# Nanobody mutations against an MmcQ/YjbR family protein

The target is the MmcQ/YjbR family DNA-binding protein from Humibacillus sp. DSM 29435.

Target sequence: MKLDQVTEHLSALEGVHQREQGGLLRWTVRGRLVARQLDDDALVIRSGFTEREALIAEHPETFTVAPRFEAHMMVVVELGSASSAAVRGALDAAWSLQTQGRA

Starting nanobody, numbered sequentially rather than by an antibody scheme: QVQLVESGGGSVQAGGSLRLSCAASGYTSSRAIRAWFRQAPGKGDERVAVILRRTGYTNYADSVKGRFTISQDNAKNTVYLQMNSLKPEDTALYYCASGDEDADDPEDINWGQGTQVTVSS

Predicted starting complex, target first:
């Protein structure tokens, strides 16, 4: 999956704002993180711990948890090996998580 | 910054139980995430359990499910790890960690110094 496809998907989600910080893209809704770049080839996506476990189990080629993020509510995406459908699903879930009951 | 102090470690025979405590001092967000990690000799760090202060949601490593329970006393800013049916493989230095639901940087996590747990056959 390519970064342009990620950008296109997120831009279609209601209330999502894109910013660039230090040459890396960042997407928020209601001031809360949905996703951001780690580098040119990787993202982190906001994800609950149970969802993260399920994503990694179902799509180990797409999702991982880096040791440095084990205590964060996030999952790492490797774009080069990513299933586009799985990433889009995870982005939608992150948007729902960040808009749910949090006005 | 929050400071974390672990206690309750020690030596126990296999099949025994221990209860670890992690007391926090300083500011603690209502959105805090508290976790227990462990590092066994010759192995990498493992996140054993996590709890969200706001909701009480918990999640466990497969290696400890059904045996360990994380809990919290928010009035005391303390989290606990009840460890039952201990095995020699549970021998490790256990660390407490404090983050936040909105944290997205490894430097946002505060770590305790750890407490040793030793389980003998």
């Amino acid at each position: 999956m390519k970064l342009d496809q990620v950008t296109e998907h997120l831009s279609a989600l209601e209330g999502v704002h894109q910013r660039e910080q230090g040459g890396l893209l960042r997407w928020t809704v209601r001031g809360r993180l949905v996703a951001r770049q780690l580098d040119d080839d990787a993202l982190v996506i906001r994800s609950g711990f149970t969802e993260r476990e399920a994503l990694i189990a179902e799509h180990p080629e797409t999702f991982t948890v880096a040791p440095r993020f084990e205590a964060h509510m996030m999952v790492v995406v490797e774009l080069g090996s990513a299933s586009s459908a799985a990433v889009r699903g995870a982005l939608d879930a992150a948007w729902s998580l960040q808009t749910q009951g949090r006005a | 910054q929050v400071q974390l102090v672990e206690s309750g470690g020690g030596s126990v025979q296999a099949g025994g139980s221990l209860r670890l405590s992690c007391a926090a001092s300083g500011y603690t967000s209502s959105r805090a995430i508290r976790a227990w990690f462990r590092q066994a000799p010759g192995k990498g760090d493992e996140r054993v359990a996590v709890i969200l202060r706001r909701t009480g949601y918990t999640n466990y490593a497969d290696s400890v499910k059904g045996r360990f329970t994380i809990s919290q006393d928010n009035a005391k800013n303390t989290v606990y790890l009840q460890m039952n049916s201990l095995k020699p493989e549970d021998t490790a230095l256990y660390y407490c960690a404090s983050g936040d639901e909105d944290a997205d940087d490894p430097e946002d996590i505060n770590w305790g110094q750890g407490t040793q747990v030793t389980v003998s056959s």

All structures and binding outcomes here are computer predictions, not laboratory measurements.

1. What happens when the binder's CDR3 takes D104E and D105N together? Result: The candidate is a better predicted binder and becomes the parent. Like the aspartate before it, Glu104 forms salt bridges with target Arg26 and Arg36, makes a backbone hydrogen bond to Arg36 and rests against Leu33, though it no longer touches Met74. Asn105 keeps the backbone hydrogen bond to target His72. Binder Arg47 shifts its packing from target Glu70 to Phe49, and binder Ile109 gains contact with target Ala71. The longer acid may reach the arginines more comfortably, but this pair alone cannot show which mutation helps.

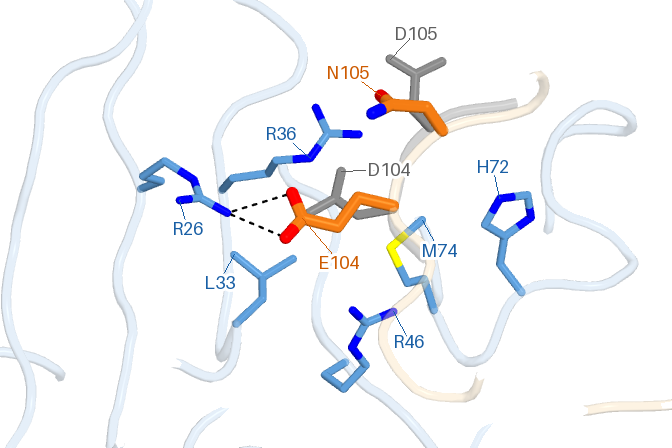
D104E and D105N near target Arg26, Leu33, Arg36 and His72, with old side chains gray, new ones orange and target residues blue. In every panel, a dashed line is a polar contact in that particular model; only those that persist from model to model count as bonds in the text.

2. How does A103W, in CDR3, compare with the parent? Result: Predicted binding is essentially unchanged, and the parent stays. Alanine and tryptophan both hydrogen-bond to target Arg46 through the backbone, which may be why side-chain size matters little here. Binder Arg54 gains a hydrogen bond to the backbone of target Gly101, while binder Glu104 loses its backbone bond to target Arg36.

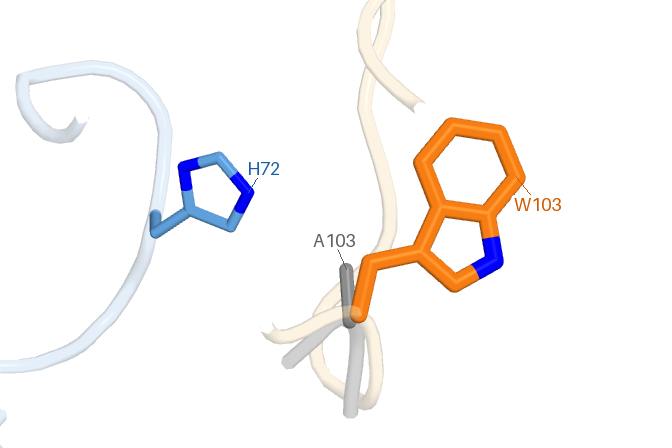
A103W beside target His72.

3. What does R31W do in CDR1? Result: The candidate is predicted to bind far more weakly. The parent's Arg31 hydrogen-bonds to the backbone of target Arg102, while lying near the like charge of target Arg32. Removing that repulsion might seem helpful, but the tryptophan candidate cannot be placed reliably on the target, so its contacts are unknown.

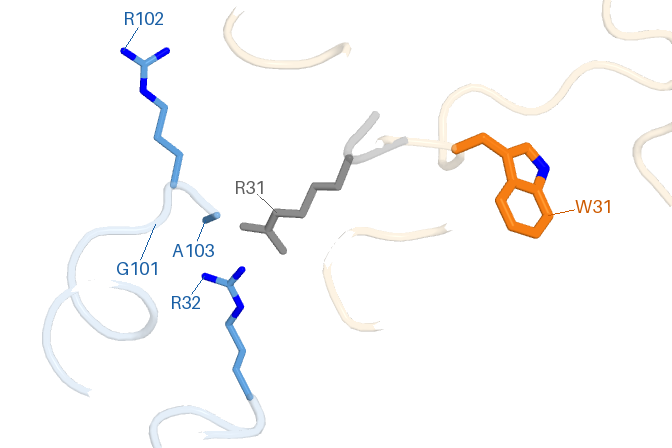
R31W superimposed on the parent's pose, near target Arg32, Gly101 and Arg102.

4. What follows from P106W, in CDR3? Result: This is a much poorer predicted binder. Pro106 sits against Arg68 and Phe69 in a target loop, and with tryptophan no dependable binding arrangement emerges. Proline is compact and restricts the backbone, so a large aromatic replacement may both crowd the site and loosen CDR3.

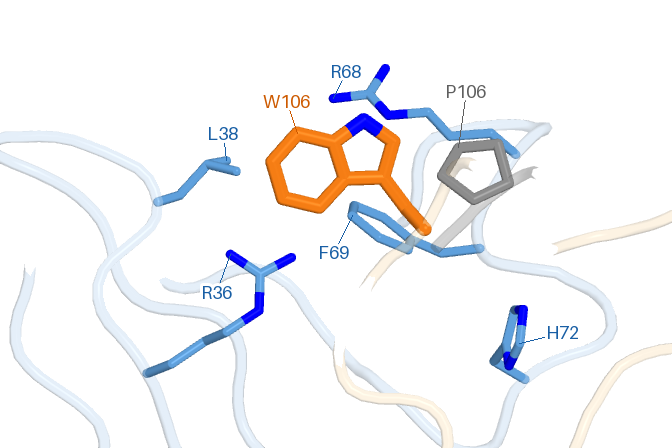
P106W among target Arg36, Arg68, Phe69 and His72.

5. How does Y57W, an aromatic exchange in CDR2, fare? Result: It is predicted to bind more weakly. Tyr57 lies against target Phe49 and hydrogen-bonds to the side chain and backbone of target Thr50. Tryptophan keeps only the Phe49 contact, and binder Asn59 stops touching that ring. The bulkier indole may disturb packing along this target helix, and the lost hydrogen bonds need not be the cause.

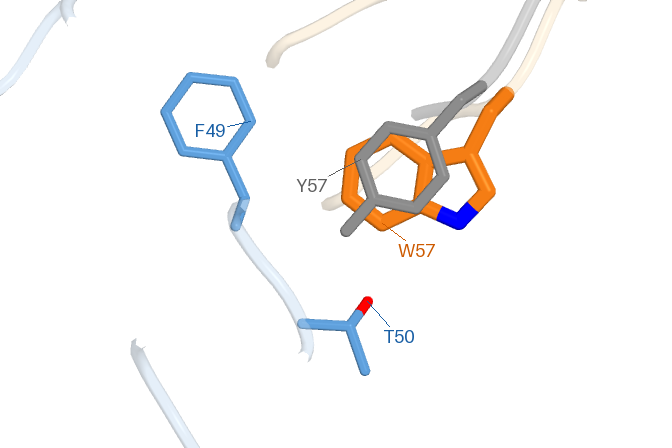
Y57W next to target Phe49 and Thr50.

6. What is the effect of pairing D102A with P106F in CDR3? Result: The pair makes a far poorer predicted binder, with no trustworthy placement. In the parent, Asp102 has a salt bridge with target Arg32 and a backbone hydrogen bond to target Arg46, while Pro106 meets target Arg68 and Phe69. Alanine cannot supply the charge, and phenylalanine lacks proline's backbone restraint. Either change, or both, could be responsible.

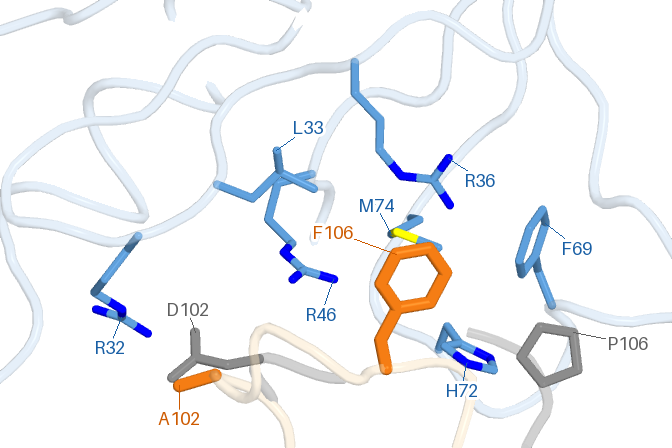
D102A and P106F overlaid on the parent's pose, with target Arg32, Arg46, Phe69 and His72.

7. What happens with E104Y, in CDR3? Result: The candidate is predicted to bind much more weakly, and its position on the target is uncertain. Glu104 pairs with target Arg26 and Arg36, both on strands. Tyrosine is neutral and bulky, so the loss of those salt bridges is a plausible cause.

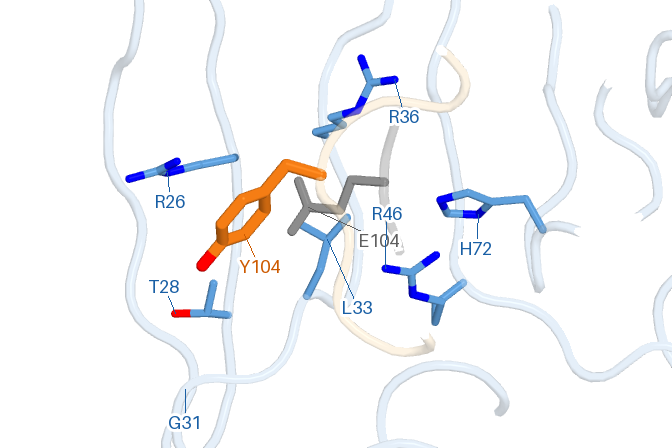
E104Y with target Arg26, Leu33, Arg36 and Arg46.

8. How does the binder respond to V50Q, in CDR2? Result: It becomes a far poorer predicted binder. Val50 makes a hydrophobic contact with target Phe49, whereas the glutamine candidate yields no reliable complex. A longer, polar side chain probably suits this ring poorly, since burying an amide without hydrogen-bond partners is costly.

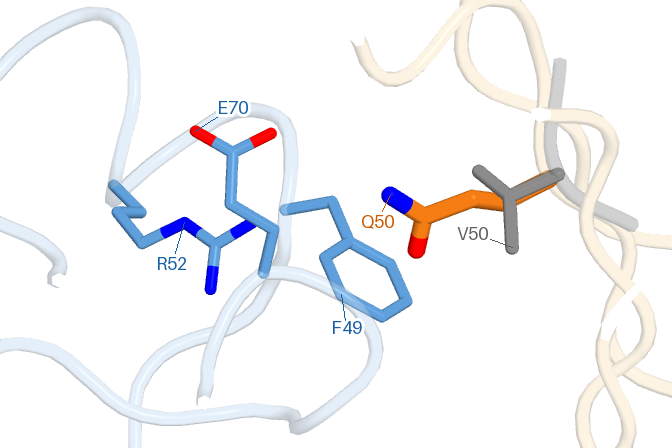
V50Q near target Phe49, Arg52 and Glu70.

9. What do V50W and L52M do together in CDR2? Result: This candidate is predicted to bind far more weakly and has no convincing bound arrangement. The parent's Val50 rests on target Phe49, while its Leu52 only grazes target Phe49 and Met73. Both replacements are hydrophobic, so excess bulk at position 50 is a reasonable suspicion, though the methionine's part cannot be separated.

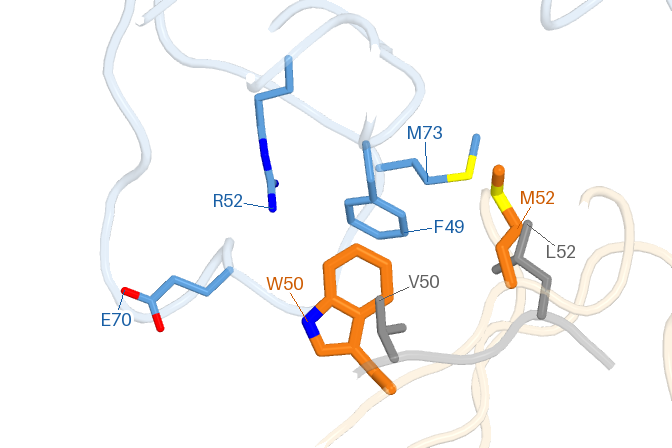
V50W and L52M with target Phe49, Arg52, Glu70 and Met73.

10. What if E104D restores the original aspartate while binder Asn105 remains? Result: The candidate is a much poorer predicted binder. Asp104 keeps the salt bridge with target Arg26 and the backbone bond to target Arg36, but loses the Arg36 salt bridge and the contact with target Leu33. This isolates position 104: alongside Asn105, glutamate's extra methylene appears to provide the reach to engage both arginines.

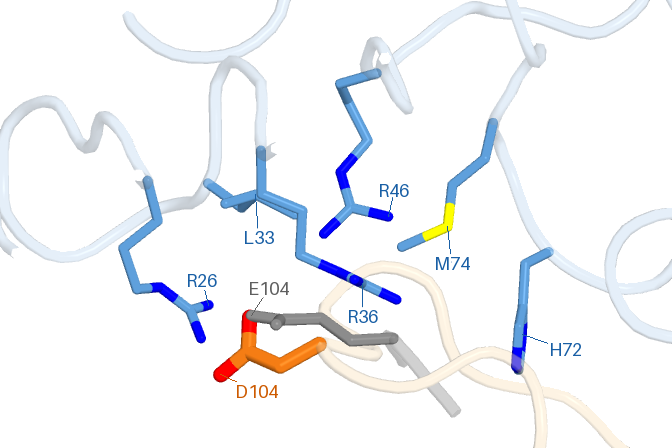
E104D beside target Arg26, Leu33, Arg36 and Met74.

11. How does R31W in CDR1 fare alongside N59H in CDR2? Result: The combination is predicted to bind far more weakly and cannot be positioned with confidence. It replaces Arg31, which bonds to the backbone of target Arg102, and Asn59, which touches target Phe49 and hydrogen-bonds to target Glu53. Because R31W alone causes a large drop, this says little about histidine at position 59.

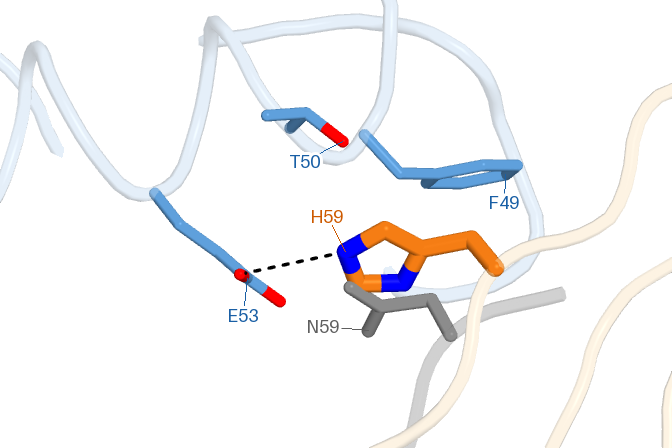
N59H near target Phe49, Thr50 and Glu53.

12. What comes of R31I, in CDR1? Result: The candidate is a far poorer predicted binder. Ile31 loses arginine's hydrogen bond to the backbone of target Arg102 and finds no lasting contact of its own. Packing also disappears between binder Arg47 and target Phe49, and between binder Glu101 and target Met73. Taken with R31W, this suggests that a long polar side chain suits the position better than a hydrophobic one.

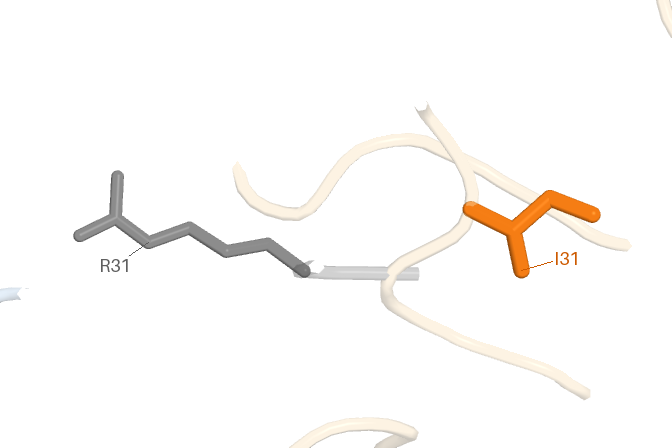
R31I, with the parent superimposed on the candidate's pose.

13. What does E101Y do in CDR3? Result: The nanobody is predicted to bind much more weakly. Glu101 lies against target Met73 without forming a salt bridge. Aromatic rings often pair well with methionine, but this candidate has no dependable placement, perhaps because the ring does not fit the space available.

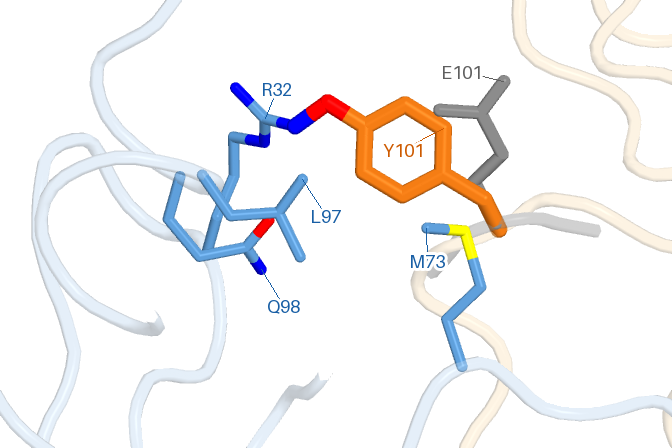
E101Y among target Arg32, Met73, Leu97 and Gln98.

14. How does E101D, at the same position, compare with the parent? Result: It is a much poorer predicted binder. Asp101 gives up the contact with target Met73 and forms a salt bridge with target Arg32. Meanwhile, binder Asp102 loses its own bridge to that arginine, and binder Glu104 loses its backbone bond to target Arg36. The new salt bridge seems merely to displace an existing one, at the cost of packing.

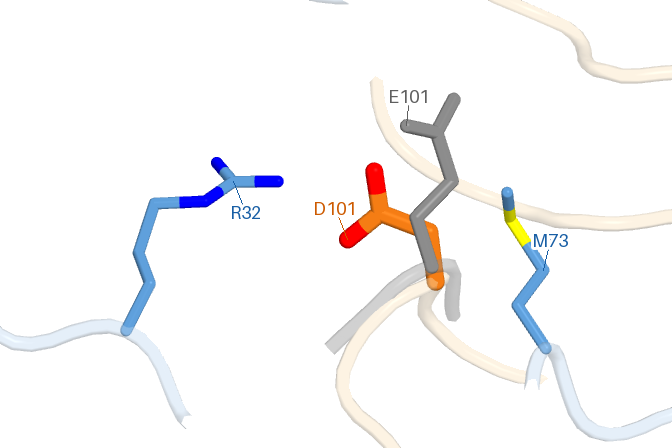
E101D with target Arg32 and Met73.

15. What is the effect of I109V, in CDR3? Result: The candidate is predicted to bind more tightly and becomes the parent. Ile109 touches target Ala71 and His72, whereas valine, one carbon smaller, touches only Ala71. Binder Glu104 also loses its backbone bond to target Arg36. These losses do not explain the gain, although a smaller side chain might sit more easily against the target loop.

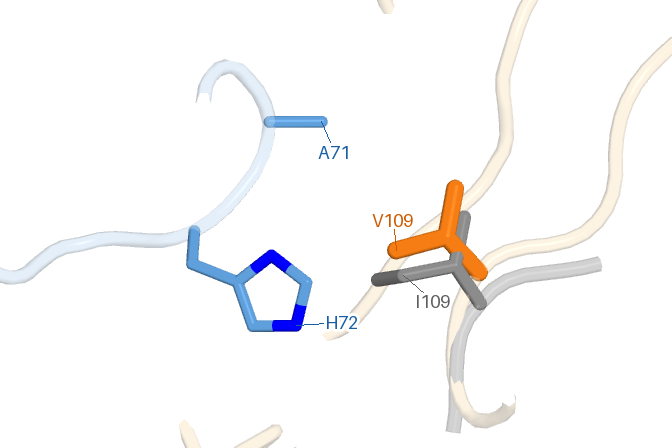
I109V next to target Ala71 and His72.

16. What happens when this parent takes P106Y in CDR3? Result: It becomes a far poorer predicted binder. Proline's fit against target Arg68 and Phe69 gives way to a complex too uncertain to interpret. As with tryptophan, the likely problem is a large ring where the binder's loop benefits from a small, rigid residue.

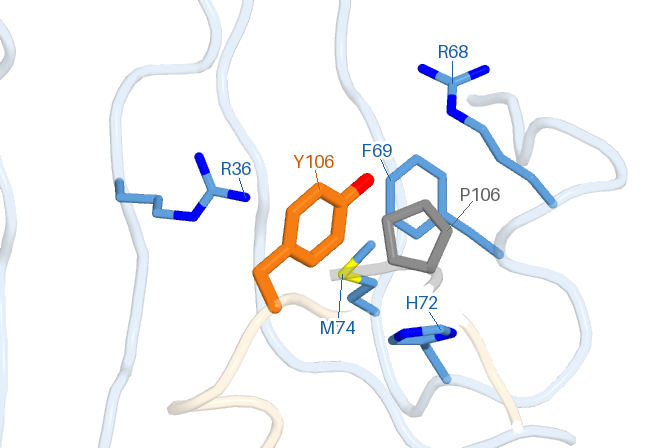
P106Y overlaid on the parent's pose, near target Arg68, Phe69 and His72.

17. How does Y57L, in CDR2, fare? Result: The candidate is a better predicted binder and is carried forward as the parent. Leu57 loses tyrosine's hydrogen bonds to target Thr50 and has no persistent target contact. In the binder's framework, Lys65 takes over from Arg47 in a salt bridge with target Glu53, and Asp62 comes near that same negative charge. Binder Arg47 also loses its contact with target Phe49 and its bond to the backbone of target Glu70, while binder Glu101 gains a backbone hydrogen bond to target Arg46. Given the decline with tryptophan, less bulk at position 57 may let the wider interface settle more favorably.

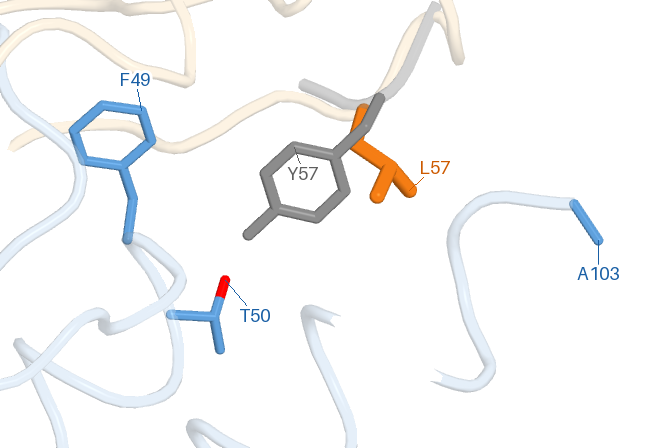
Y57L with target Phe49, Thr50 and Ala103.

18. What follows from E104F, in CDR3? Result: The candidate is predicted to bind far more weakly, with no reliable bound structure. Phenylalanine could in principle replace glutamate's packing against target Leu33, but not its salt bridges with target Arg26 and Arg36. As with tyrosine, the missing negative charge is the likely cause.

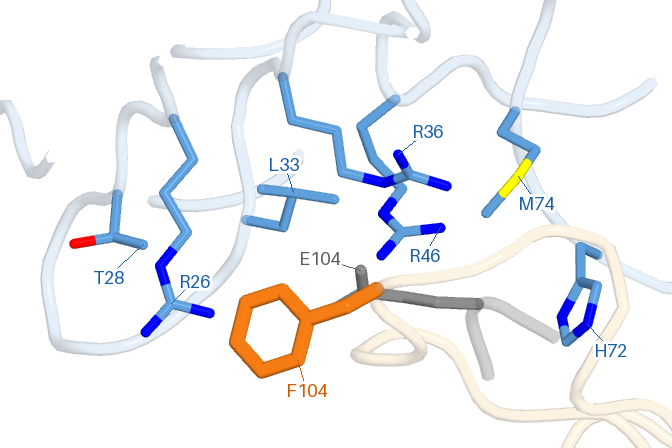
E104F among target Arg26, Leu33, Arg36 and Met74.

The best design carries Y57L, D104E, D105N and I109V. It is a far better predicted binder than the starting nanobody, and its interface is modelled with confidence.

Final sequence: QVQLVESGGGSVQAGGSLRLSCAASGYTSSRAIRAWFRQAPGKGDERVAVILRRTGLTNYADSVKGRFTISQDNAKNTVYLQMNSLKPEDTALYYCASGDEDAENPEDVNWGQGTQVTVSS

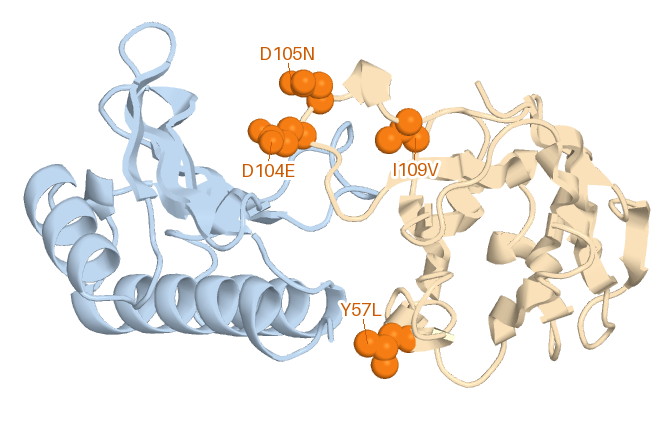
The whole final complex, with the target pale blue, the binder pale orange and the side chains changed by Y57L, D104E, D105N and I109V as orange spheres.

Against this target, the predictions favor an acidic CDR3 facing the arginine-rich strands. Binder Glu104 spans target Arg26 and Arg36, binder Asp102 pairs with target Arg32, and the backbone of binder residues 101 to 103 bonds to target Arg46. Length matters as well as charge, since glutamate is preferred to aspartate at binder positions 101 and 104. Along the target's loop, binder Asn105 bonds through its backbone to target His72, and the compact binder Pro106 meets target Arg68 and Phe69.

The predictions also favor modest hydrophobic side chains around target Phe49 and Met73, supplied by binder Ile33, Val50 and Leu52, with binder Asn59 and Lys65 engaging target Glu53 nearby. Elsewhere on the binder, they favor keeping Arg31 despite the neighboring positive charge, and using the smaller leucine at 57 and valine at 109. They disfavor aromatic rings at 101, 104 and 106, hydrophobic replacements at 31, glutamine at 50, and tryptophan at 57 and possibly at 50.